# Binder design against a YqcC-like protein

The target was a YqcC-like domain-containing protein from Gammaproteobacteria.

Target sequence: MTKRTQLAGLLDDLQTELDQQGLWESMPPAPSAFDSQTPFFADTMAFTQWLQWVFIARFRAILDAQHPLPGQCDVAPMAEEALKEMDQETTQIIALLKQFDDHF

Starting binder sequence: NLTEEEIIKILESMSDEELAEFIKELRENLAAPDGGPLPLPPGQALANIYIAFITIVEQLKLTPKQQKAAASALQKGGDEFFKVLKKIKKQ

Backbone model:
Amino acid sequence: MTKRTQLAGLLDDLQTELDQQGLWESMPPAPSAFDSQTPFFADTMAFTQWLQWVFIARFRAILDAQHPLPGQCDVAPMAEEALKEMDQETTQIIALLKQFDDHF
Amino acid sequence: NLTEEEIIKILESMSDEELAEFIKELRENLAAPDGGPLPLPPGQALANIYIAFITIVEQLKLTPKQQKAAASALQKGGDEFFKVLKKIKKQ
């Protein structure tokens, strides 16, 4: 499988896992939430909201447009910190993000 | 650069096919190349997409189930979004 095909599959798996854990939302945060200067938009949205509405959305757009991939991706450390106290099972989300990061 | 008010006015006059093309255009802006470290874009491209989505939800009075289907289709592209809207309007 190509790198791009593997990344697309990981994004699909992330969506499925977020949905299975009840973390996939039907409505985005308010538009002003995306006007953040804080990494991962941590001041305006939850990390799982950032995953859905920023991370997955942007990478899917990049892959569909066949644009160059970013040079770096290091999201798993933030996922470990942000998700460590959640009631939901987050092990698979973190594992998928580690696999995603490893492509960069 | 479009303001929120300008996006709303544009959307009010669009057919479903025009909406699908508009979403494709917004997603192309989101996909813009970044040659540096992985900072995701500052969010204006995302805000524009989600202003459009929220406006469509309000105009069509989508139920929560329809909202979830439309939100998922939005991330798959303008063609998928158009298919979902067409299905909703037939109900």
């Amino acid at each position: 499988m190509t790198k791009r095909t593997q990344l697309a599959g990981l994004l699909d798996d992330l969506q499925t896992e977020l949905d299975q854990q009840g973390l996939w939302e039907s409505m985005p945060p308010a538009p002003s939430a995306f006007d953040s200067q804080t990494p991962f938009f941590a001041d305006t949205m939850a990390f799982t909201q950032w995953l859905q509405w920023v991370f997955i959305a942007r990478f899917r757009a990049i892959l569909d447009a066949q644009h160059p991939l970013p040079g770096q991706c290091d999201v798993a450390p933030m996922a470990e910190e942000a998700l460590k106290e959640m009631d939901q099972e987050t092990t698979q989300i973190i594992a998928l993000l580690k696999q995603f990061d490893d492509h960069f | 650069n479009l303001t929120e008010e300008e996006i709303i006015k544009i959307l009010e006059s669009m057919s479903d096919e025009e909406l699908a093309e508009f979403i494709k255009e917004l997603r192309e802006n989101l996909a813009a190349p970044d040659g540096g470290p992985l900072p995701l874009p500052p969010g204006q491209a995302l805000a524009n997409i989600y202003i459009a989505f929220i406006t469509i939800v309000e105009q069509l009075k989508l139920t929560p189930k329809q909202q979830k289907a439309a939100a998922s289709a939005l991330q798959k592209g303008g063609d998928e979004f158009f298919k979902v809207l067409k299905k909703i309007k037939k109900q």

All structures and binding outcomes described here were computationally predicted, not measured.

## Aromatic contacts and the binder loop

The first design replaced F with L at position 53 and S with M at position 72 of the binder. F53 had rested against target M27 and P28, and S72 had hydrogen-bonded to target W24. The predicted loss was large, leaving the starting sequence as the baseline. No reliable complex emerged, perhaps because both an aromatic surface and a polar partner were removed.

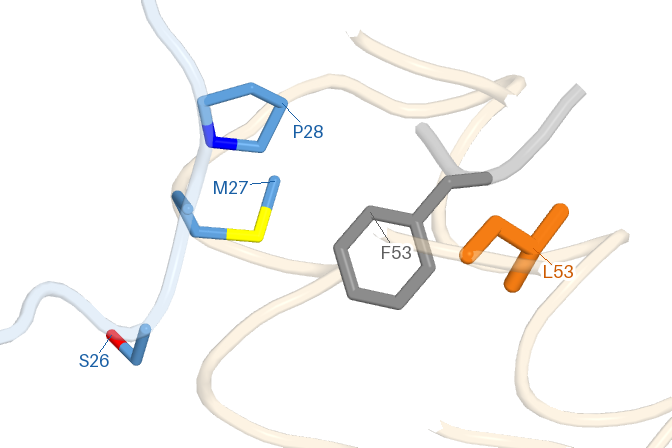
F to L at position 53, overlaid on the earlier pose near target S26, M27 and P28, with the old side chain gray, the new one orange and target residues blue. These views use one predicted model apiece and draw its polar contacts as dashes; the discussion ignores those that don't recur across predictions.

The next design changed L to F at position 30, P to N at 37, L to P at 38 and Q to Y at 75. On the target, L30 had touched R58 and A61, and L38 had touched P70, Q72 and C73. Q75 had contacted target W24 and A57 and hydrogen-bonded to Q52 and R60, while P37 had no stable partner. The design underperformed severely in silico. Its placement was uncertain, so no replacement could be singled out.

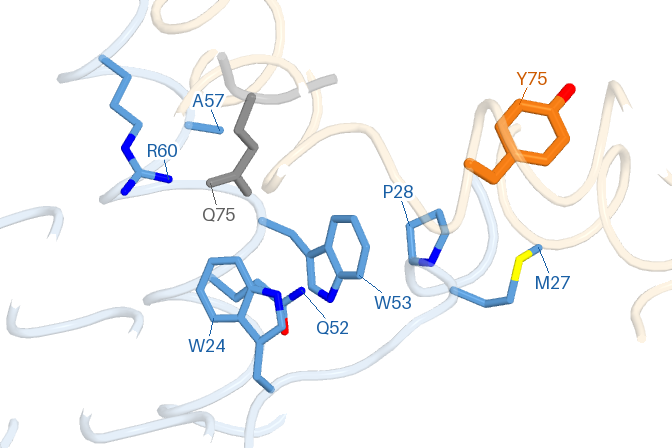
Q to Y at position 75, overlaid on the earlier pose near target W24, Q52, W53 and R60.

E to Y at position 28 was paired with A to D at 71. E28 had only grazed target A65 and H67, whereas A71 lay against target W53. The pair was computed to be strongly unfavorable and gave no dependable pose. Pressing a carboxylate against a tryptophan may have been costly.

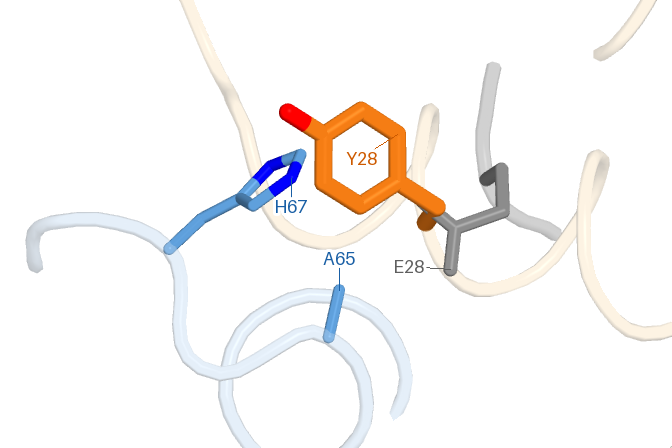
E to Y at position 28, overlaid on the earlier pose beside target A65 and H67.

Another design introduced L to D at position 38, which faced target P70, Q72 and C73, and Y to L at 50. Y50 had contacted target P28, F34 and W53 and hydrogen-bonded to the W53 backbone. A much weaker binder was expected. No trustworthy arrangement was found, plausibly because leucine offered neither the ring nor the hydroxyl of tyrosine.

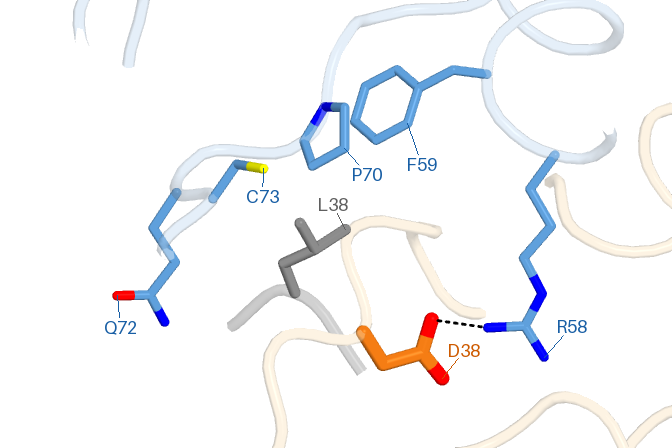
L to D at position 38, near target R58, P70, Q72 and C73.

L to F at position 38 was then combined with P to A at 41, L to R at 46 and I to L at 51. Besides L38's contacts, this involved P41 against target R58, L46 against target F34 and V54, and I51 against target P31. These replacements were predicted to weaken binding greatly. The complex was poorly defined, although arginine in a nonpolar site was a possible cause.

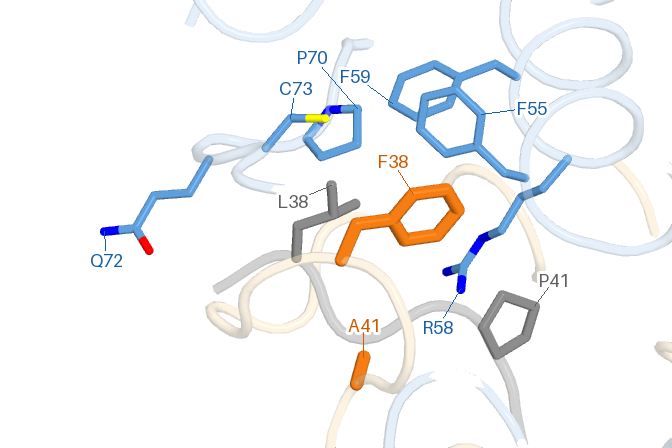
L to F at position 38 and P to A at 41, near target R58, F59, P70 and C73.

## Helices 3 and 4 against target D35, W24 and W53

A to K at position 47 came with S to D at 72. A47 had scarcely reached target P31 and F34, and S72 had hydrogen-bonded to target W24. The design outperformed the baseline in silico and took its place. K47 lay along target P31 and formed a salt bridge with D35, while D72 preserved the bond to W24. Binder D34 also paired with target R58, so better charge matching probably contributed.

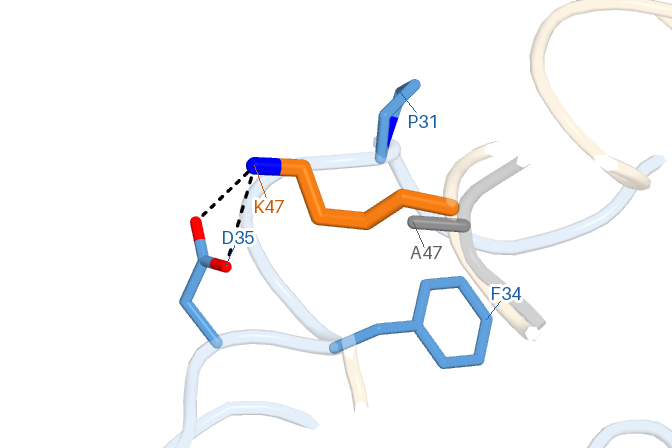
A to K at position 47, beside target P31, F34 and D35.

The following design changed I to T at position 54, A to V at 71 and Q to F at 75. I54 had touched target P28 and P31, and A71 now lay against target S26. Q75 had contacted target W24 and A57 and hydrogen-bonded to the Q52 backbone. A predicted gain made this the new baseline. F75 gave up that bond but nestled among target W24, Q52, W53, I56 and A57. V71 also reached target W53, and T54 shifted to target M27. Fuller coverage of the tryptophans may have outweighed the lost bond.

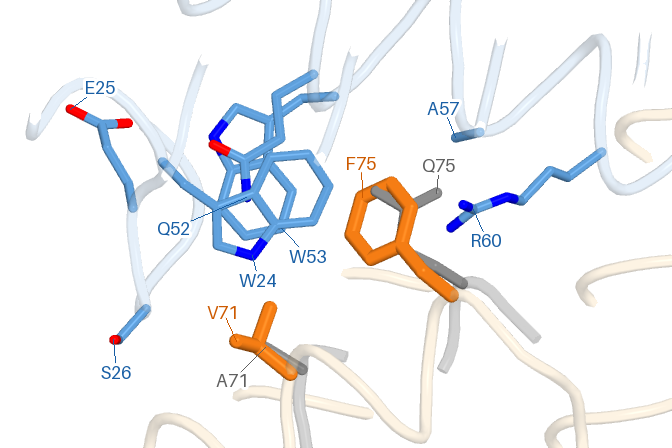
Q to F at position 75 and A to V at 71, near target W24, S26, W53 and A57.

Three reversions followed: K to A at position 47, V to A at 71 and F to Q at 75. K47 had paired with target D35, and V71 and F75 had shared target W53. The result was computed to be highly unfavorable. The salt bridge vanished, A71 hardly reached the target, and Q75 regained its hydrogen bond but lost target W53 and I56. That bond apparently could not make up for the missing contacts.

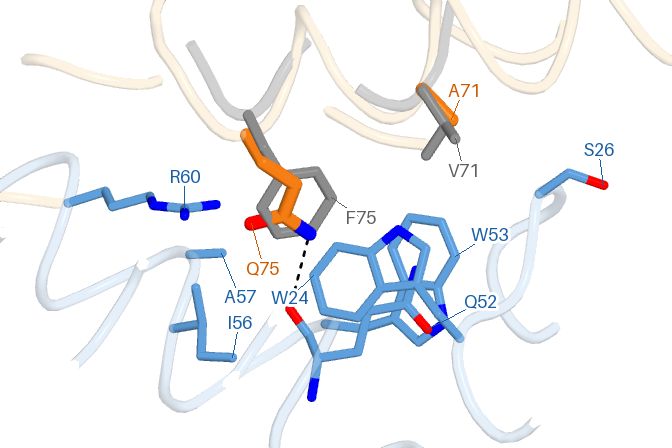
F to Q at position 75 and V to A at 71, near target W24, S26, W53 and I56.

A related design repeated K to A at position 47 and F to Q at 75, now with D to S at 72. Alongside the K47 salt bridge and F75 packing, D72 had hydrogen-bonded to target Q15 and W24. The predicted loss was large. No credible pose remained, suggesting that T54 and V71 could not compensate.

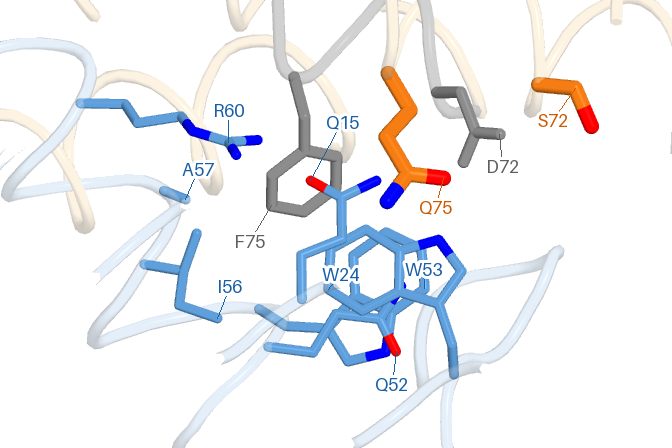
F to Q at position 75 and D to S at 72, overlaid on the earlier pose near target Q15, W24 and W53.

Next came V to A at position 57, K to T at 68, D to S at 72 and F to Y at 75. V57 had touched target M27 and K68 had paired with target D19, while D72 and F75 both met target W24. This was expected to be a far weaker binder. A57 and T68 made only marginal contact, and S72 bonded to target Q15 alone. Y75 hydrogen-bonded to the target Q52 backbone but lost W53. The scattered losses probably accumulated.

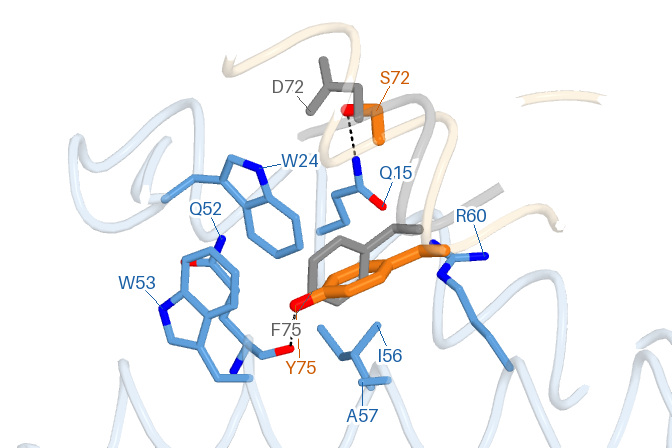
F to Y at position 75 and D to S at 72, near target Q15, W24, Q52 and R60.

A further design changed K to V at position 47, Q to L at 67, V to Y at 71 and F to W at 75. K47 had paired with target D35, Q67 had hydrogen-bonded to the target S26 backbone, and V71 and F75 had covered target W53. It underperformed the baseline by a wide margin in silico. No position could be assigned with confidence, possibly because the larger rings crowded each other while polar links were lost.

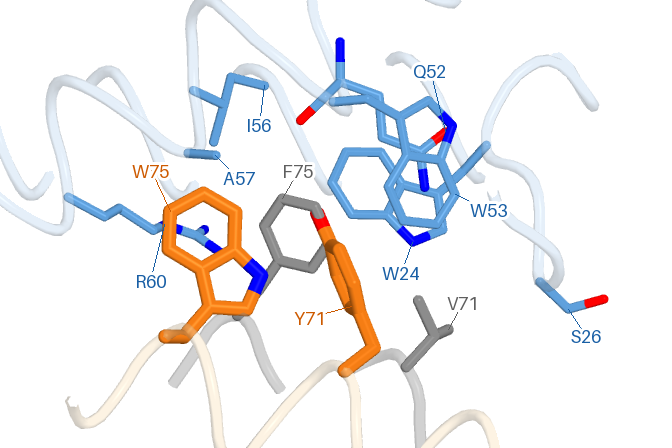
F to W at position 75 and V to Y at 71, overlaid on the earlier pose near target W24, S26 and W53.

## Helix 2 and the adjoining loop

One design combined E to I at position 25, R to L at 27, D to G at 34 and E to Q at 58. R27 and D34 had formed salt bridges with target D64 and R58, respectively. E58 had touched target M27, and E25 had no regular partner. The combination was predicted to weaken binding. L27 merely brushed target A61 and the other new residues made no lasting contact, so the missing salt bridges were a likely cause.

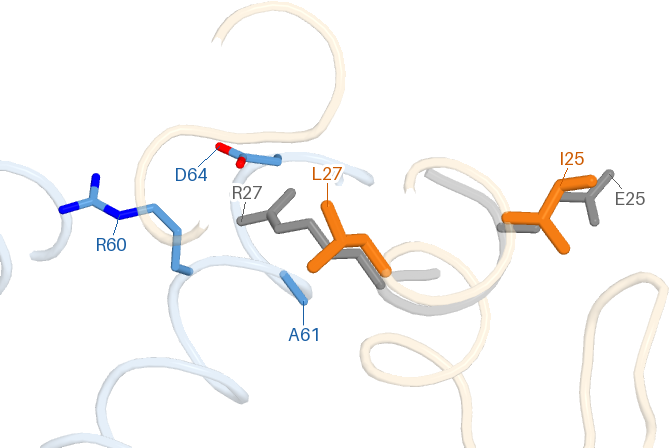
R to L at position 27 and E to I at 25, with target R60, A61 and D64.

P to G at position 33 and D to S at 34 accompanied Y to N at 50 and Q to F at 67. P33 had grazed target H67 and D34 had paired with target R58. Y50 and Q67 had hydrogen-bonded to the backbone of target W53 and S26, respectively. A large loss was predicted. N50 retained target P28 and F34 but lost W53, and F67 stayed against target S26 and M27 without a hydrogen bond. With the loop's salt bridge also gone, the remaining packing seemed insufficient.

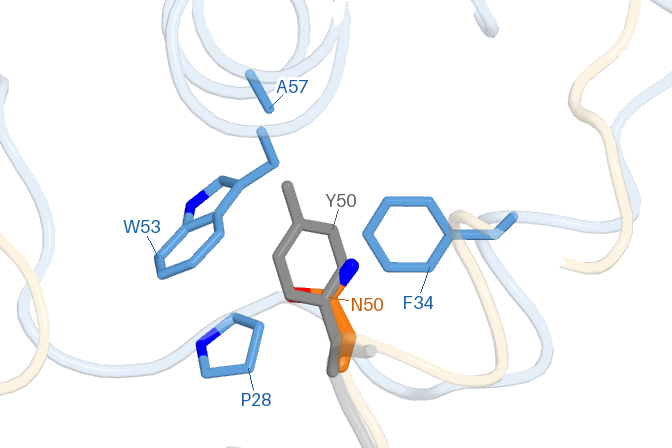
Y to N at position 50, near target P28, F34, W53 and A57.

## Helix 3 and the interface rim

The next replacements were A to S at position 32, N to L at 48, F to Y at 53 and P to K at 64. A32 had lightly touched target R58 and H67, F53 had rested on target P28, and the others had no consistent partner. The set was computed to be favorable and became the baseline. Y53 kept its contact and added a hydrogen bond to the target S26 backbone, while S32 settled against target H67. L48 and K64 remained unengaged. The added hydroxyl of Y53 was a plausible contributor, though it was not tested alone.

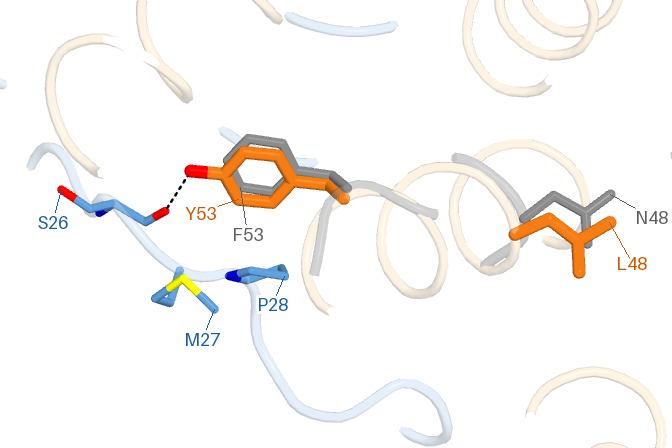
F to Y at position 53 and N to L at 48, with target S26, M27 and P28.

E to K at position 4 was tried with A to V at 31 and K to A at 47. E4 had sat near the like-charged target D35, with which K47 paired, and A31 had touched target A61 and H67. The design was expected to be a weaker binder. K4 took over the salt bridge, A47 touched target F34, and V31 traded target A61 for I62 as binder S32 lost target H67. Either the relocated charge was a poor substitute or valine disturbed the rim.

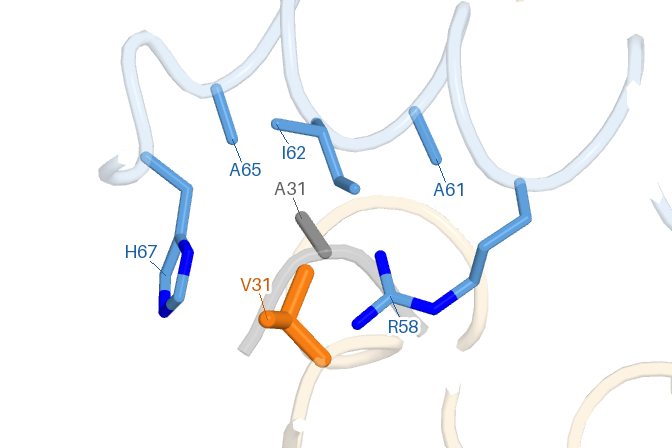
A to V at position 31, near target A61, I62 and H67.

Another design carried E to R at position 4, E to D at 28, Y to E at 50 and F to P at 75. E4 had neighbored target D35, E28 had no steady partner, and Y50 and F75 had both contacted target W53. Binding was predicted to weaken sharply, with no well-defined complex. Both rings were gone, and proline probably disrupted helix 4.

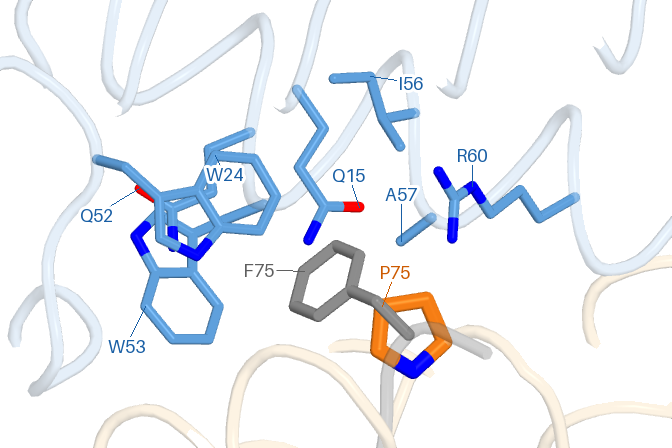
F to P at position 75, overlaid on the earlier pose near target W24, Q52, W53 and R60.

E to D at the unengaged position 28 was also combined with I to N at 51 and Y to R at 53. I51 had touched target P31, and Y53 had contacted target P28 and the S26 backbone. This design underperformed markedly in silico and could not be placed reliably. Polar side chains may have suited the target's prolines poorly.

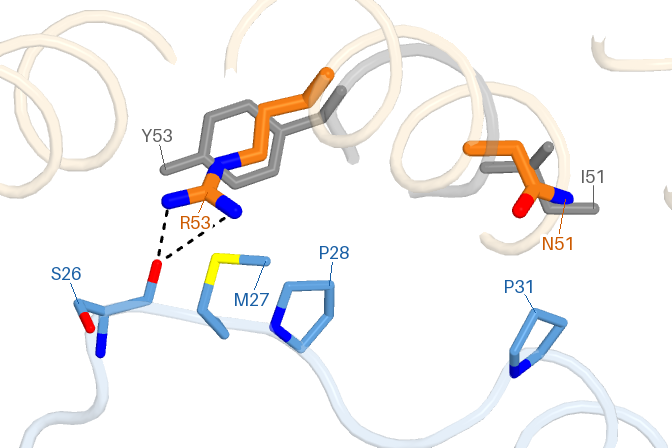
Y to R at position 53 and I to N at 51, overlaid on the earlier pose near target S26, P28 and P31.

## What the target wants from a binder

The best design was the baseline that acquired S32, L48, Y53 and K64 on top of K47, T54, V71, D72 and F75. It had a confidently modelled interface and was expected to be a much stronger binder than the start.

Final binder sequence: NLTEEEIIKILESMSDEELAEFIKELRENLASPDGGPLPLPPGQALKLIYIAYTTIVEQLKLTKKQQKAAVDALFKGGDEFFKVLKKIKKQ

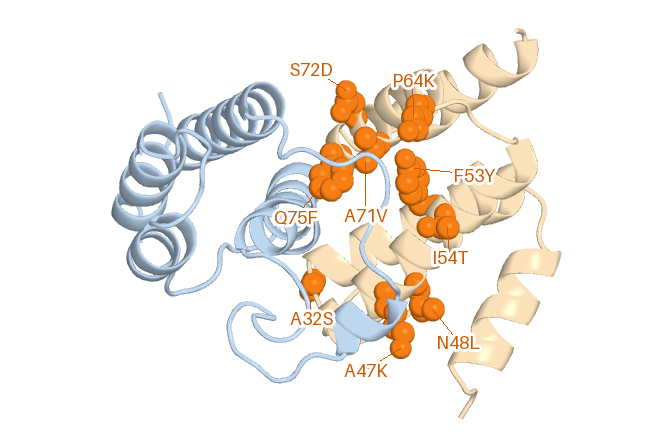
The final complex, with the target pale blue, the binder pale orange and side chains that differ from the start as orange spheres.

Replacements were always made in groups, so individual roles remained inferences. The predictions favored a core in which binder F75 and V71 covered the target's W24 and W53 patch. Along helix 3, they favored tyrosines at 50 and 53, combining packing on target P28 with hydrogen bonds to the target backbone, and nonpolar residues at 46, 51 and 57. Around this core, they favored binder K47, K68 and R27 opposite target D35, D19 and D64, and binder D72 bonded to target W24.

The predictions disfavored combinations that removed these salt bridges or the rings at 50, 53 and 75, placed charge against nonpolar surfaces, or enlarged positions 71 and 75 together beyond valine and phenylalanine.